User: The target is a phosphotyrosine protein phosphatase I domain-containing protein from Chloroflexota: MPSVLFVCTANRFRSPLASAFFRDALRSLRADETWEVDSAGAWTIPGLPVLPEVSLIARKYGLDLARHRSKPVTEALLSNFDLILVMETGHLEALQNEFPSHSGRIYLLSQVTEGRVYSVPDLIHSAESMMEVGGNLHDLIRSGFENICALAIRLREARGGSSNPDRAG

The starting design is a 67-residue minibinder: MKLDADAPHLSDEDRDELIDRIERKIATSDPADAPLLRYYQDQLRNGEMSVRYRRHFLRHLQRILRI

Predicted structure:
């Protein structure tokens, strides 16, 4: 199954929304059960719910994040996903340095979706700013949906392709 | 406080000041957020971070502490 992991800092705002928006786009194509989609945080602890405002944002798009619980990025988690999409340029540098064996599968969301290098901002100072970020993130995932899927499939094939010559190994 | 997230080392004075600022943040935040904020204090006390990983952690702290 192709697989995508969305990463932000605390796994309580941007990455749960991105995961939900991408999963919703897959569901529209009846492909959601043939993909693995999840989210994690670079600097977080397990078990935290999304921020209250994030639940409201998700509901605006017909999505429910009440069961979301935060989890940290780990080596084991990264190994389970073909494509790792990070929100910030700082996340990209930090994770590539901390997890160098996975660096070839870690990409900046804005670059994959629209070919530009910028960070999806962590603007949590007001409900209005969070709604704006959430809406921009929704649009980015939807407009870049085919690019995300194509990259995840290419990376999966590269991982399986490296083992294909030895099919027994 | 003038924190330089790009400095090669975090001084003991700056580390202690950050820990104190996080403690004040806990006192004015939703109690449900205290475990995450104490996790950040633990990372400051005990973390063995690479310079680049530390830089991004410190910039995150600057954002949440508004410093």
């Amino acid at each position: 199954m192709p697989s995508v992991l969305f990463v932000c800092t605390a796994n309580r705002f941007r990455s749960p929304l991105a995961s939900a928006f991408f999963r919703d786009a897959l569901r529209s194509l009846r492909a959601d059960e043939t993909w693995e989609v999840d989210s994690a945080g670079a600097w977080t602890i397990p078990g935290l719910p999304v921020l209250p405002e994030v639940s409201l944002i998700a509901r605006k798009y017909g999505l429910d994040l009440a069961r979301h619980r935060s989890k940290p990025v780990t080596e084991a988690l990264l190994s389970n996903f073909d494509l790792i999409l990070v929100m910030e340029t700082g996340h990209l540098e930090a994770l590539q340095n901390e997890f160098p064996s996975h660096s070839g599968r870690i990409y900046l969301l804005s670059q994959v979706t629209e070919g530009r290098v910028y960070s999806v901002p962590d603007l949590i100072h007001s409900a209005e700013s969070m709604m704006e970020v959430g809406g921009n993130l929704h649009d980015l995932i939807r407009s870049g949906f085919e690019n995300i899927c194509a990259l995840a499939i290419r990376l999966r094939e590269a991982r399986g392709g490296s083992s294909n010559p030895d099919r027994a190994g | 406080m003038k924190l330089d997230a790009d400095a090669p080392h975090l001084s003991d004075e700056d580390r202690d000041e950050l820990i104190d600022r996080i403690e004040r943040k806990i006192a004015t935040s939703d109690p449900a957020d205290a475990p995450l904020l104490r996790y950040y204090q633990d990372q400051l006390r005990n973390g063995e971070m690479s310079v680049r990983y530390r830089r991004h952690f410190l910039r995150h702290l600057q954002r949440i502490l508004r410093i």

Where do they meet?

Reply: Binder helix 2 lies against target loop residues R12, W43, T44, I45 and L48. Helix 3 reaches target T9, A42 and W43, along with the stretch from E88 to E98. All structures and binding outcomes here are predictions, with no experimental measurements behind them. Each variant is compared with the template, meaning the best design so far.

User: What does Y39V/Q43F do in binder helix 2?

Reply: The variant ranks lower. In the template, binder Y39 rests against target W43, T44 and I45, and binder Q43 also touches W43. Valine may be too short to cover that loop, but the variant has no reliable placement, and either edit could be responsible.

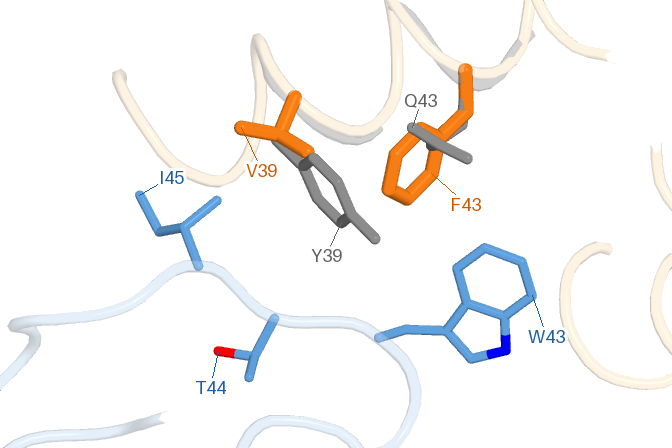
Y39V/Q43F overlaid on the template's pose near target W43, T44 and I45, with old side chains gray, new ones orange and target residues blue. These views use one predicted model apiece and draw its polar contacts as dashes; the text follows the consensus of the predictions, so the two can differ.

User: And D33A/Y53N?

Reply: Predicted affinity falls sharply. Binder D33 forms a salt bridge with target R12, while binder Y53 hydrogen-bonds to the backbone of target A42 and packs against W43, A94 and E98. The edits remove both a charge and a ring, and no dependable bound structure emerges.

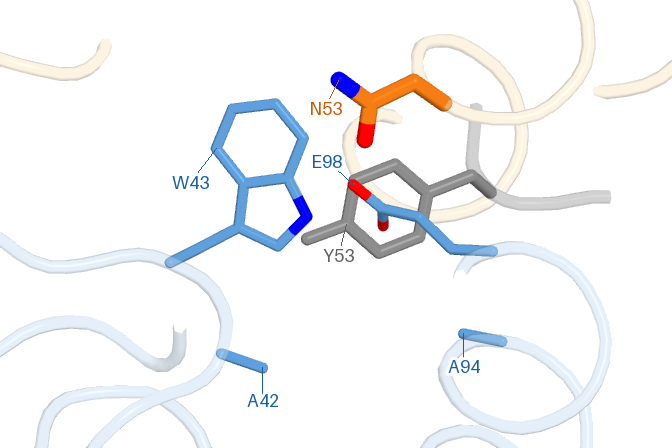
Y53N beside target A42, W43, A94 and E98.

User: What about L36S in helix 2?

Reply: The modelled interaction gets much weaker. Binder L36 sits against target T44 and L48, whereas with serine the binder's position is uncertain. A small polar side chain probably cannot supply the hydrophobic cover this patch needs.

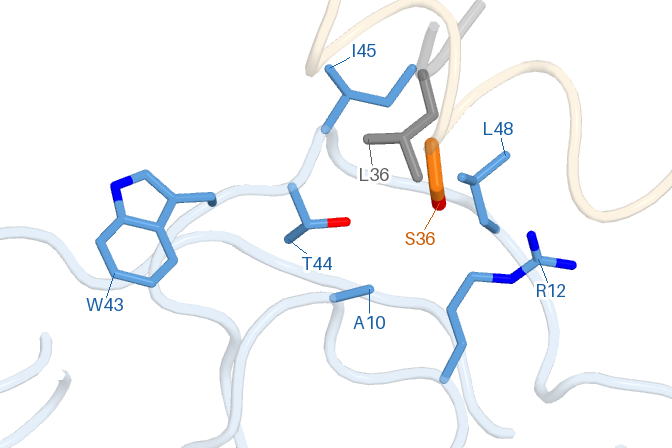
L36S amid target residues including T44, I45 and L48.

User: How does Q43G/F57M fare?

Reply: It underperforms badly in silico. Binder Q43 and F57 touch target W43 from helices 2 and 3, and the variant docks unconvincingly. Glycine may loosen its helix, and methionine lacks a flat face to offer tryptophan, but their effects cannot be separated.

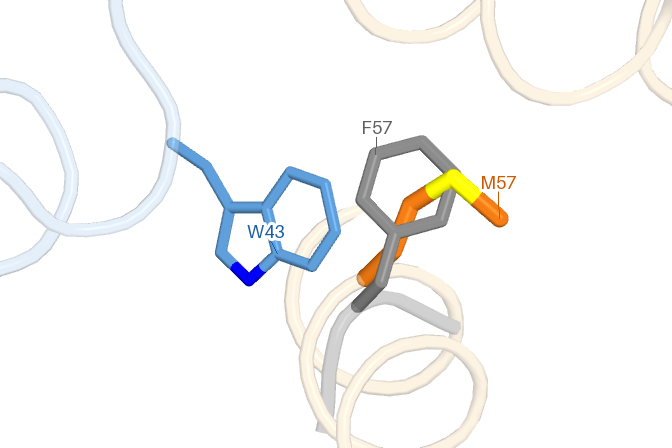
F57M overlaid on the template's pose beside target W43.

User: What happens with H9E/R52V?

Reply: Predicted affinity rises, and this variant becomes the template. Binder position 9, in a loop, has no lasting target contact with either residue. In helix 3, R52 packs and forms a salt bridge with target E93; V52 gives up the bridge but lies against both E93 and N97. Binder H60 also gains contact with target W43. Compact packing may suit this spot better than a flexible charged chain, though H9E could contribute too.

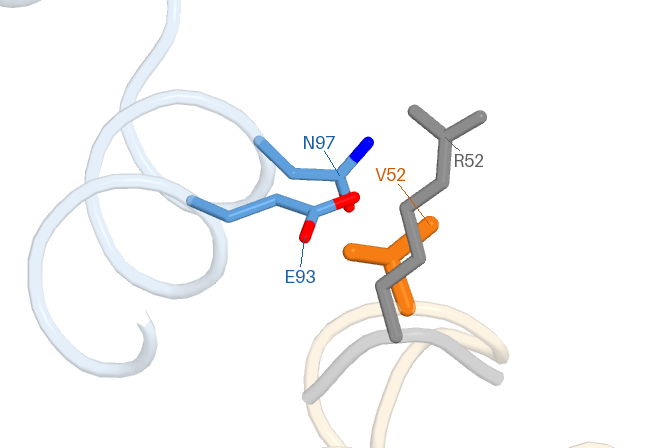
R52V next to target E93 and N97.

User: What does Q43F do alone?

Reply: It ranks far lower. In this template, neither glutamine nor phenylalanine at binder position 43 steadily contacts the target, yet binder Y53 loses its hydrogen bond to the backbone of target A42. The ring may disturb the interface indirectly.

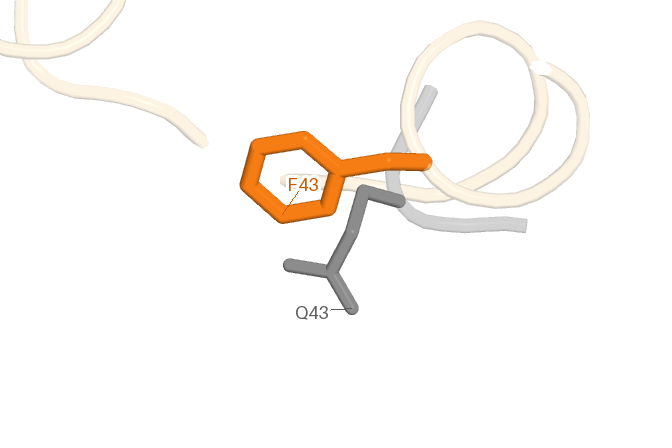
Q43F, with no target residue near enough to be drawn.

User: And D33L/F57H?

Reply: This pair is expected to reduce affinity greatly. Leucine cannot keep binder D33's salt bridge to target R12, and histidine is smaller and more polar than the phenylalanine lying against target W43. Either change could explain why the variant lacks a trustworthy placement.

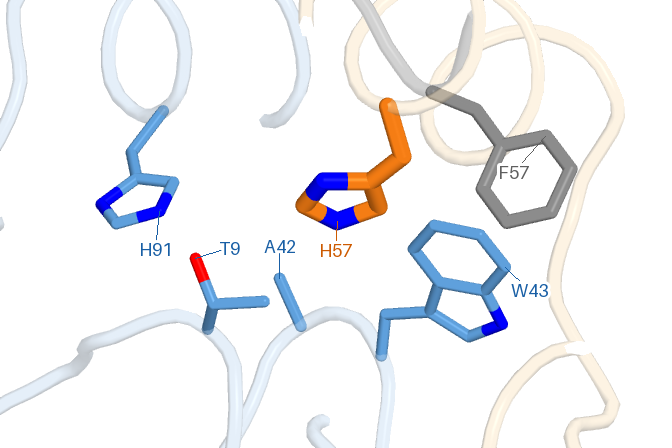
F57H among target T9, A42, W43 and H91.

User: How about F57M/R66Q?

Reply: Predicted affinity drops steeply. Binder R66, in a loop, only grazes target H125, whereas F57 packs against target W43. The lost ring is the likelier cause, but F57M is not isolated, and the new contacts cannot be assigned reliably.

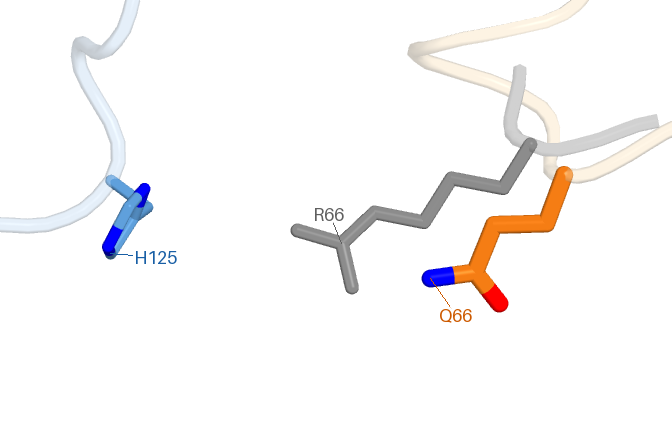
R66Q overlaid on the template's pose near target H125.

User: What comes of Y40F in helix 2?

Reply: The variant ranks far below the template. Binder Y40 lies against target W43 and hydrogen-bonds to its backbone. Phenylalanine lacks only the hydroxyl, yet no convincing complex remains, which suggests that this hydrogen bond helps position the binder.

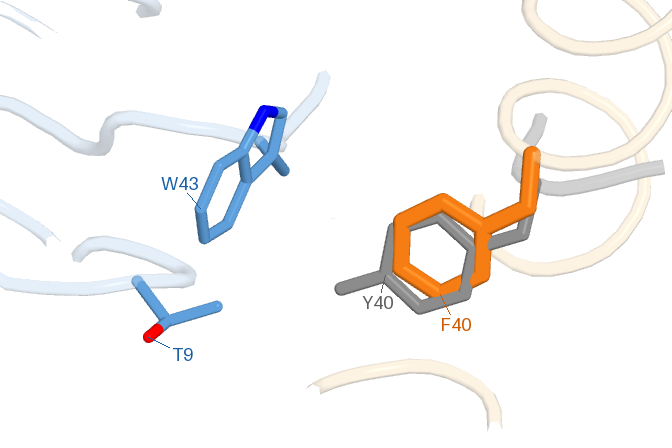
Y40F near target T9 and W43.

User: And D33E/Y40E?

Reply: The modelled interaction becomes far weaker. Binder E33 preserves the salt bridge with target R12, but E40 keeps neither the packing nor the hydrogen bond that tyrosine makes with target W43. That points to position 40, in agreement with Y40F.

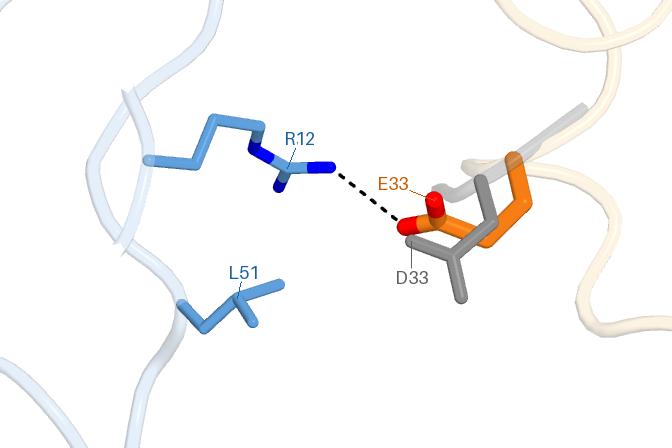
D33E beside target R12 and L51.

User: What does A32F/R55I do?

Reply: It underperforms in silico. In helix 2, binder A32 has no steady partner, while F32 reaches target R12 and P49. In helix 3, I55 loses R55's salt bridge to target E93 and gains nothing lasting. That loss may outweigh the added packing, or the ring itself may be unfavorable.

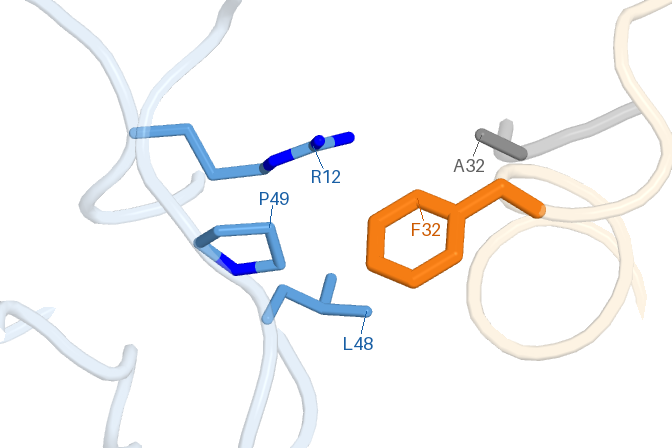
A32F near target R12, L48 and P49.

User: What about Y53P/F57M?

Reply: Predicted affinity falls a long way. Both original binder rings lie against target W43, and in this template Y53 hydrogen-bonds to W43 as well as the A42 backbone. The variant has no reliable bound arrangement, plausibly because both rings are gone and proline can distort helix 3.

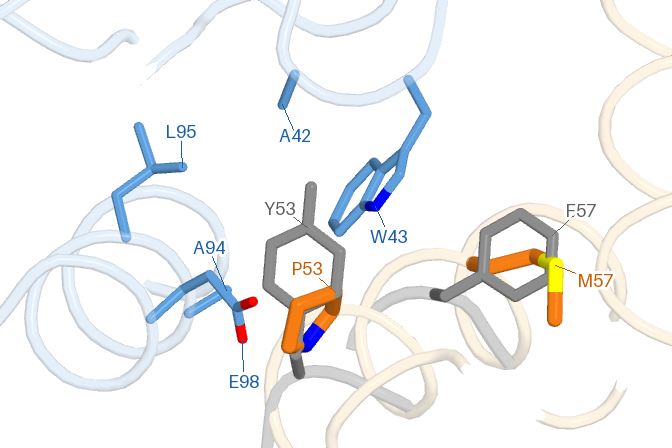
Y53P/F57M overlaid on the template's pose near target A42, W43, A94 and E98.

User: How does P35K fare in helix 2?

Reply: It outperforms the template in silico and is carried forward. Binder P35 just brushes target I45, and K35 similarly brushes I45 and L48, while binder Y39 loses its packing against target W43. These contacts do not explain the gain. Replacing proline may favor the helix.

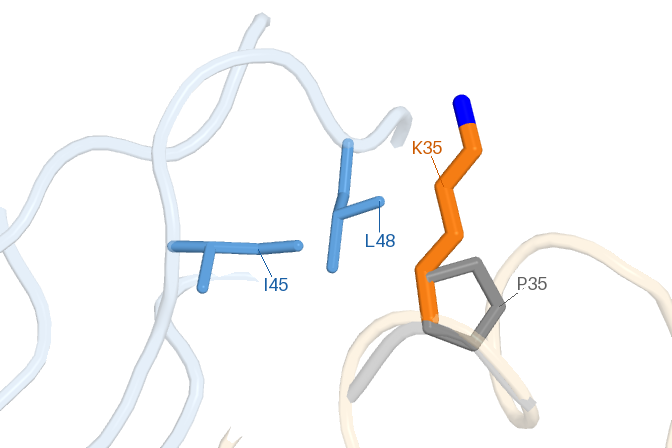
P35K beside target I45 and L48.

User: And A32D/H60Y?

Reply: The modelled interaction gets stronger, so both edits join the template. Binder A32 only skims target R12 and L48, whereas D32 settles against L48 and P49. In helix 3, H60 touches target T9 and W43, and Y60 keeps only T9. Binder R66 also loses a hydrogen bond to target H125. Closer packing at position 32, with an acid near target R12, may help, but neither edit is tested alone.

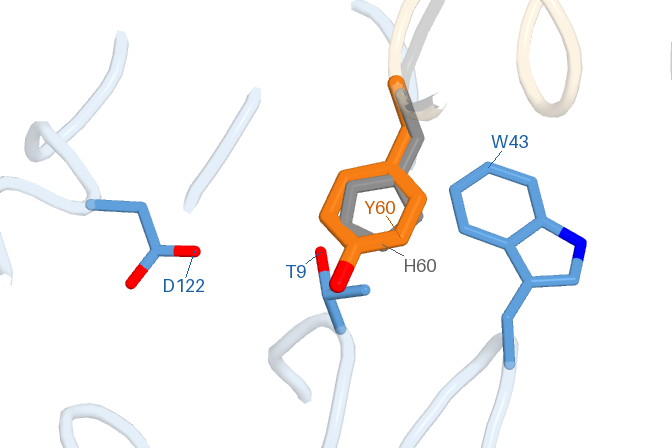
H60Y among target T9, W43 and D122.

User: What happens with Q43F/H56Y?

Reply: It ranks much lower. Binder H56, in helix 3, fits against target W43, G90, E93 and A94 and hydrogen-bonds to E93. Y56 retains all but the A94 contact. Binder F43 grazes target W43, where Q43 has no steady contact, and binder R63 comes near the like-charged target R14. Since Q43F alone is strongly unfavorable in an earlier template, H56Y's share is unclear.

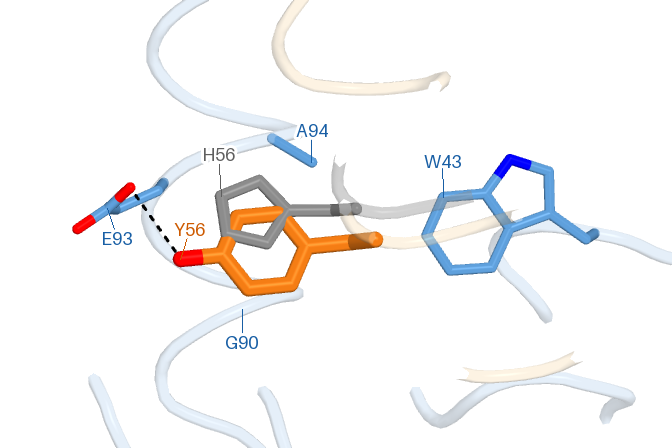
H56Y beside target W43, G90, E93 and A94.

User: What about V52A?

Reply: This edit is expected to reduce affinity. Binder V52 spans target E93 and N97, but alanine reaches only N97, and binder S50 loses its hydrogen bond to N97. Valine's branched bulk seems to help seat this end of helix 3.

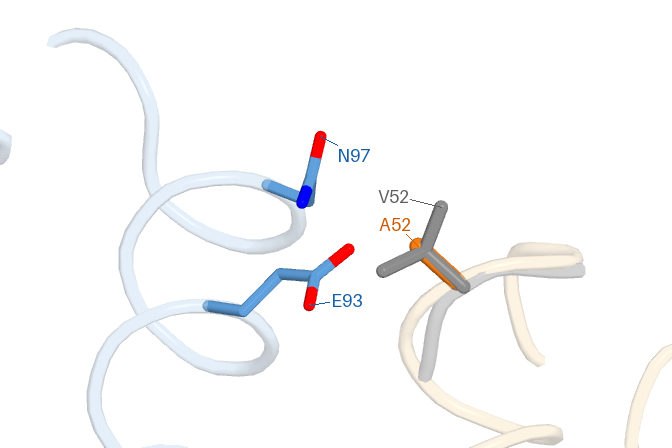
V52A next to target E93 and N97.

User: Which design is best overall?

Reply: The one carrying H9E/A32D/P35K/R52V/H60Y, which ranks far higher than the start and has a confidently predicted interface.

Its sequence is: MKLDADAPELSDEDRDELIDRIERKIATSDPDDAKLLRYYQDQLRNGEMSVVYRRHFLRYLQRILRI

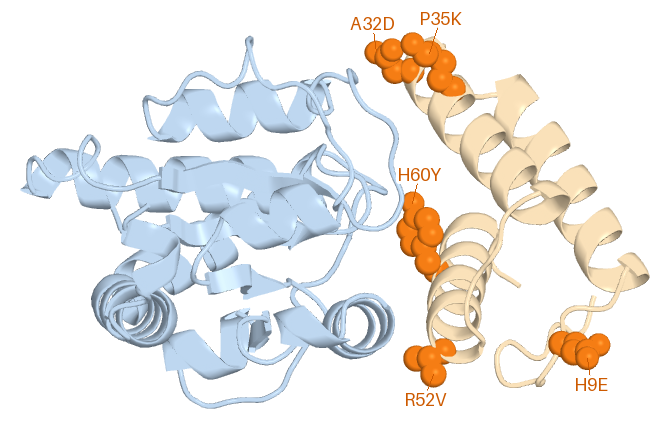
The final complex, with the target pale blue, the binder pale orange and side chains that differ from the start as orange spheres.

User: What does this target want from a binder?

Reply: The predictions favor aromatic side chains around target W43, with hydrogen bonds to its loop's backbone. Single edits give the clearest support to tyrosine at binder position 40, leucine at 36 against target T44 and L48, and valine over alanine at 52 against target E93 and N97. Paired edits suggest keeping the binder rings Y39, Y53 and F57, an acid at 33 for target R12, and a positive charge at 55 for target E93.

The best model also uses binder S50, H56 and R63 for polar contacts with target N97, E93 and E88, respectively. In the binder, lysine is favored over proline at 35, and D32 and Y60 are favored together. The predictions argue against shrinking the side chains that cover the target's W43 loop, removing binder Y40's hydroxyl, or placing phenylalanine at binder position 43.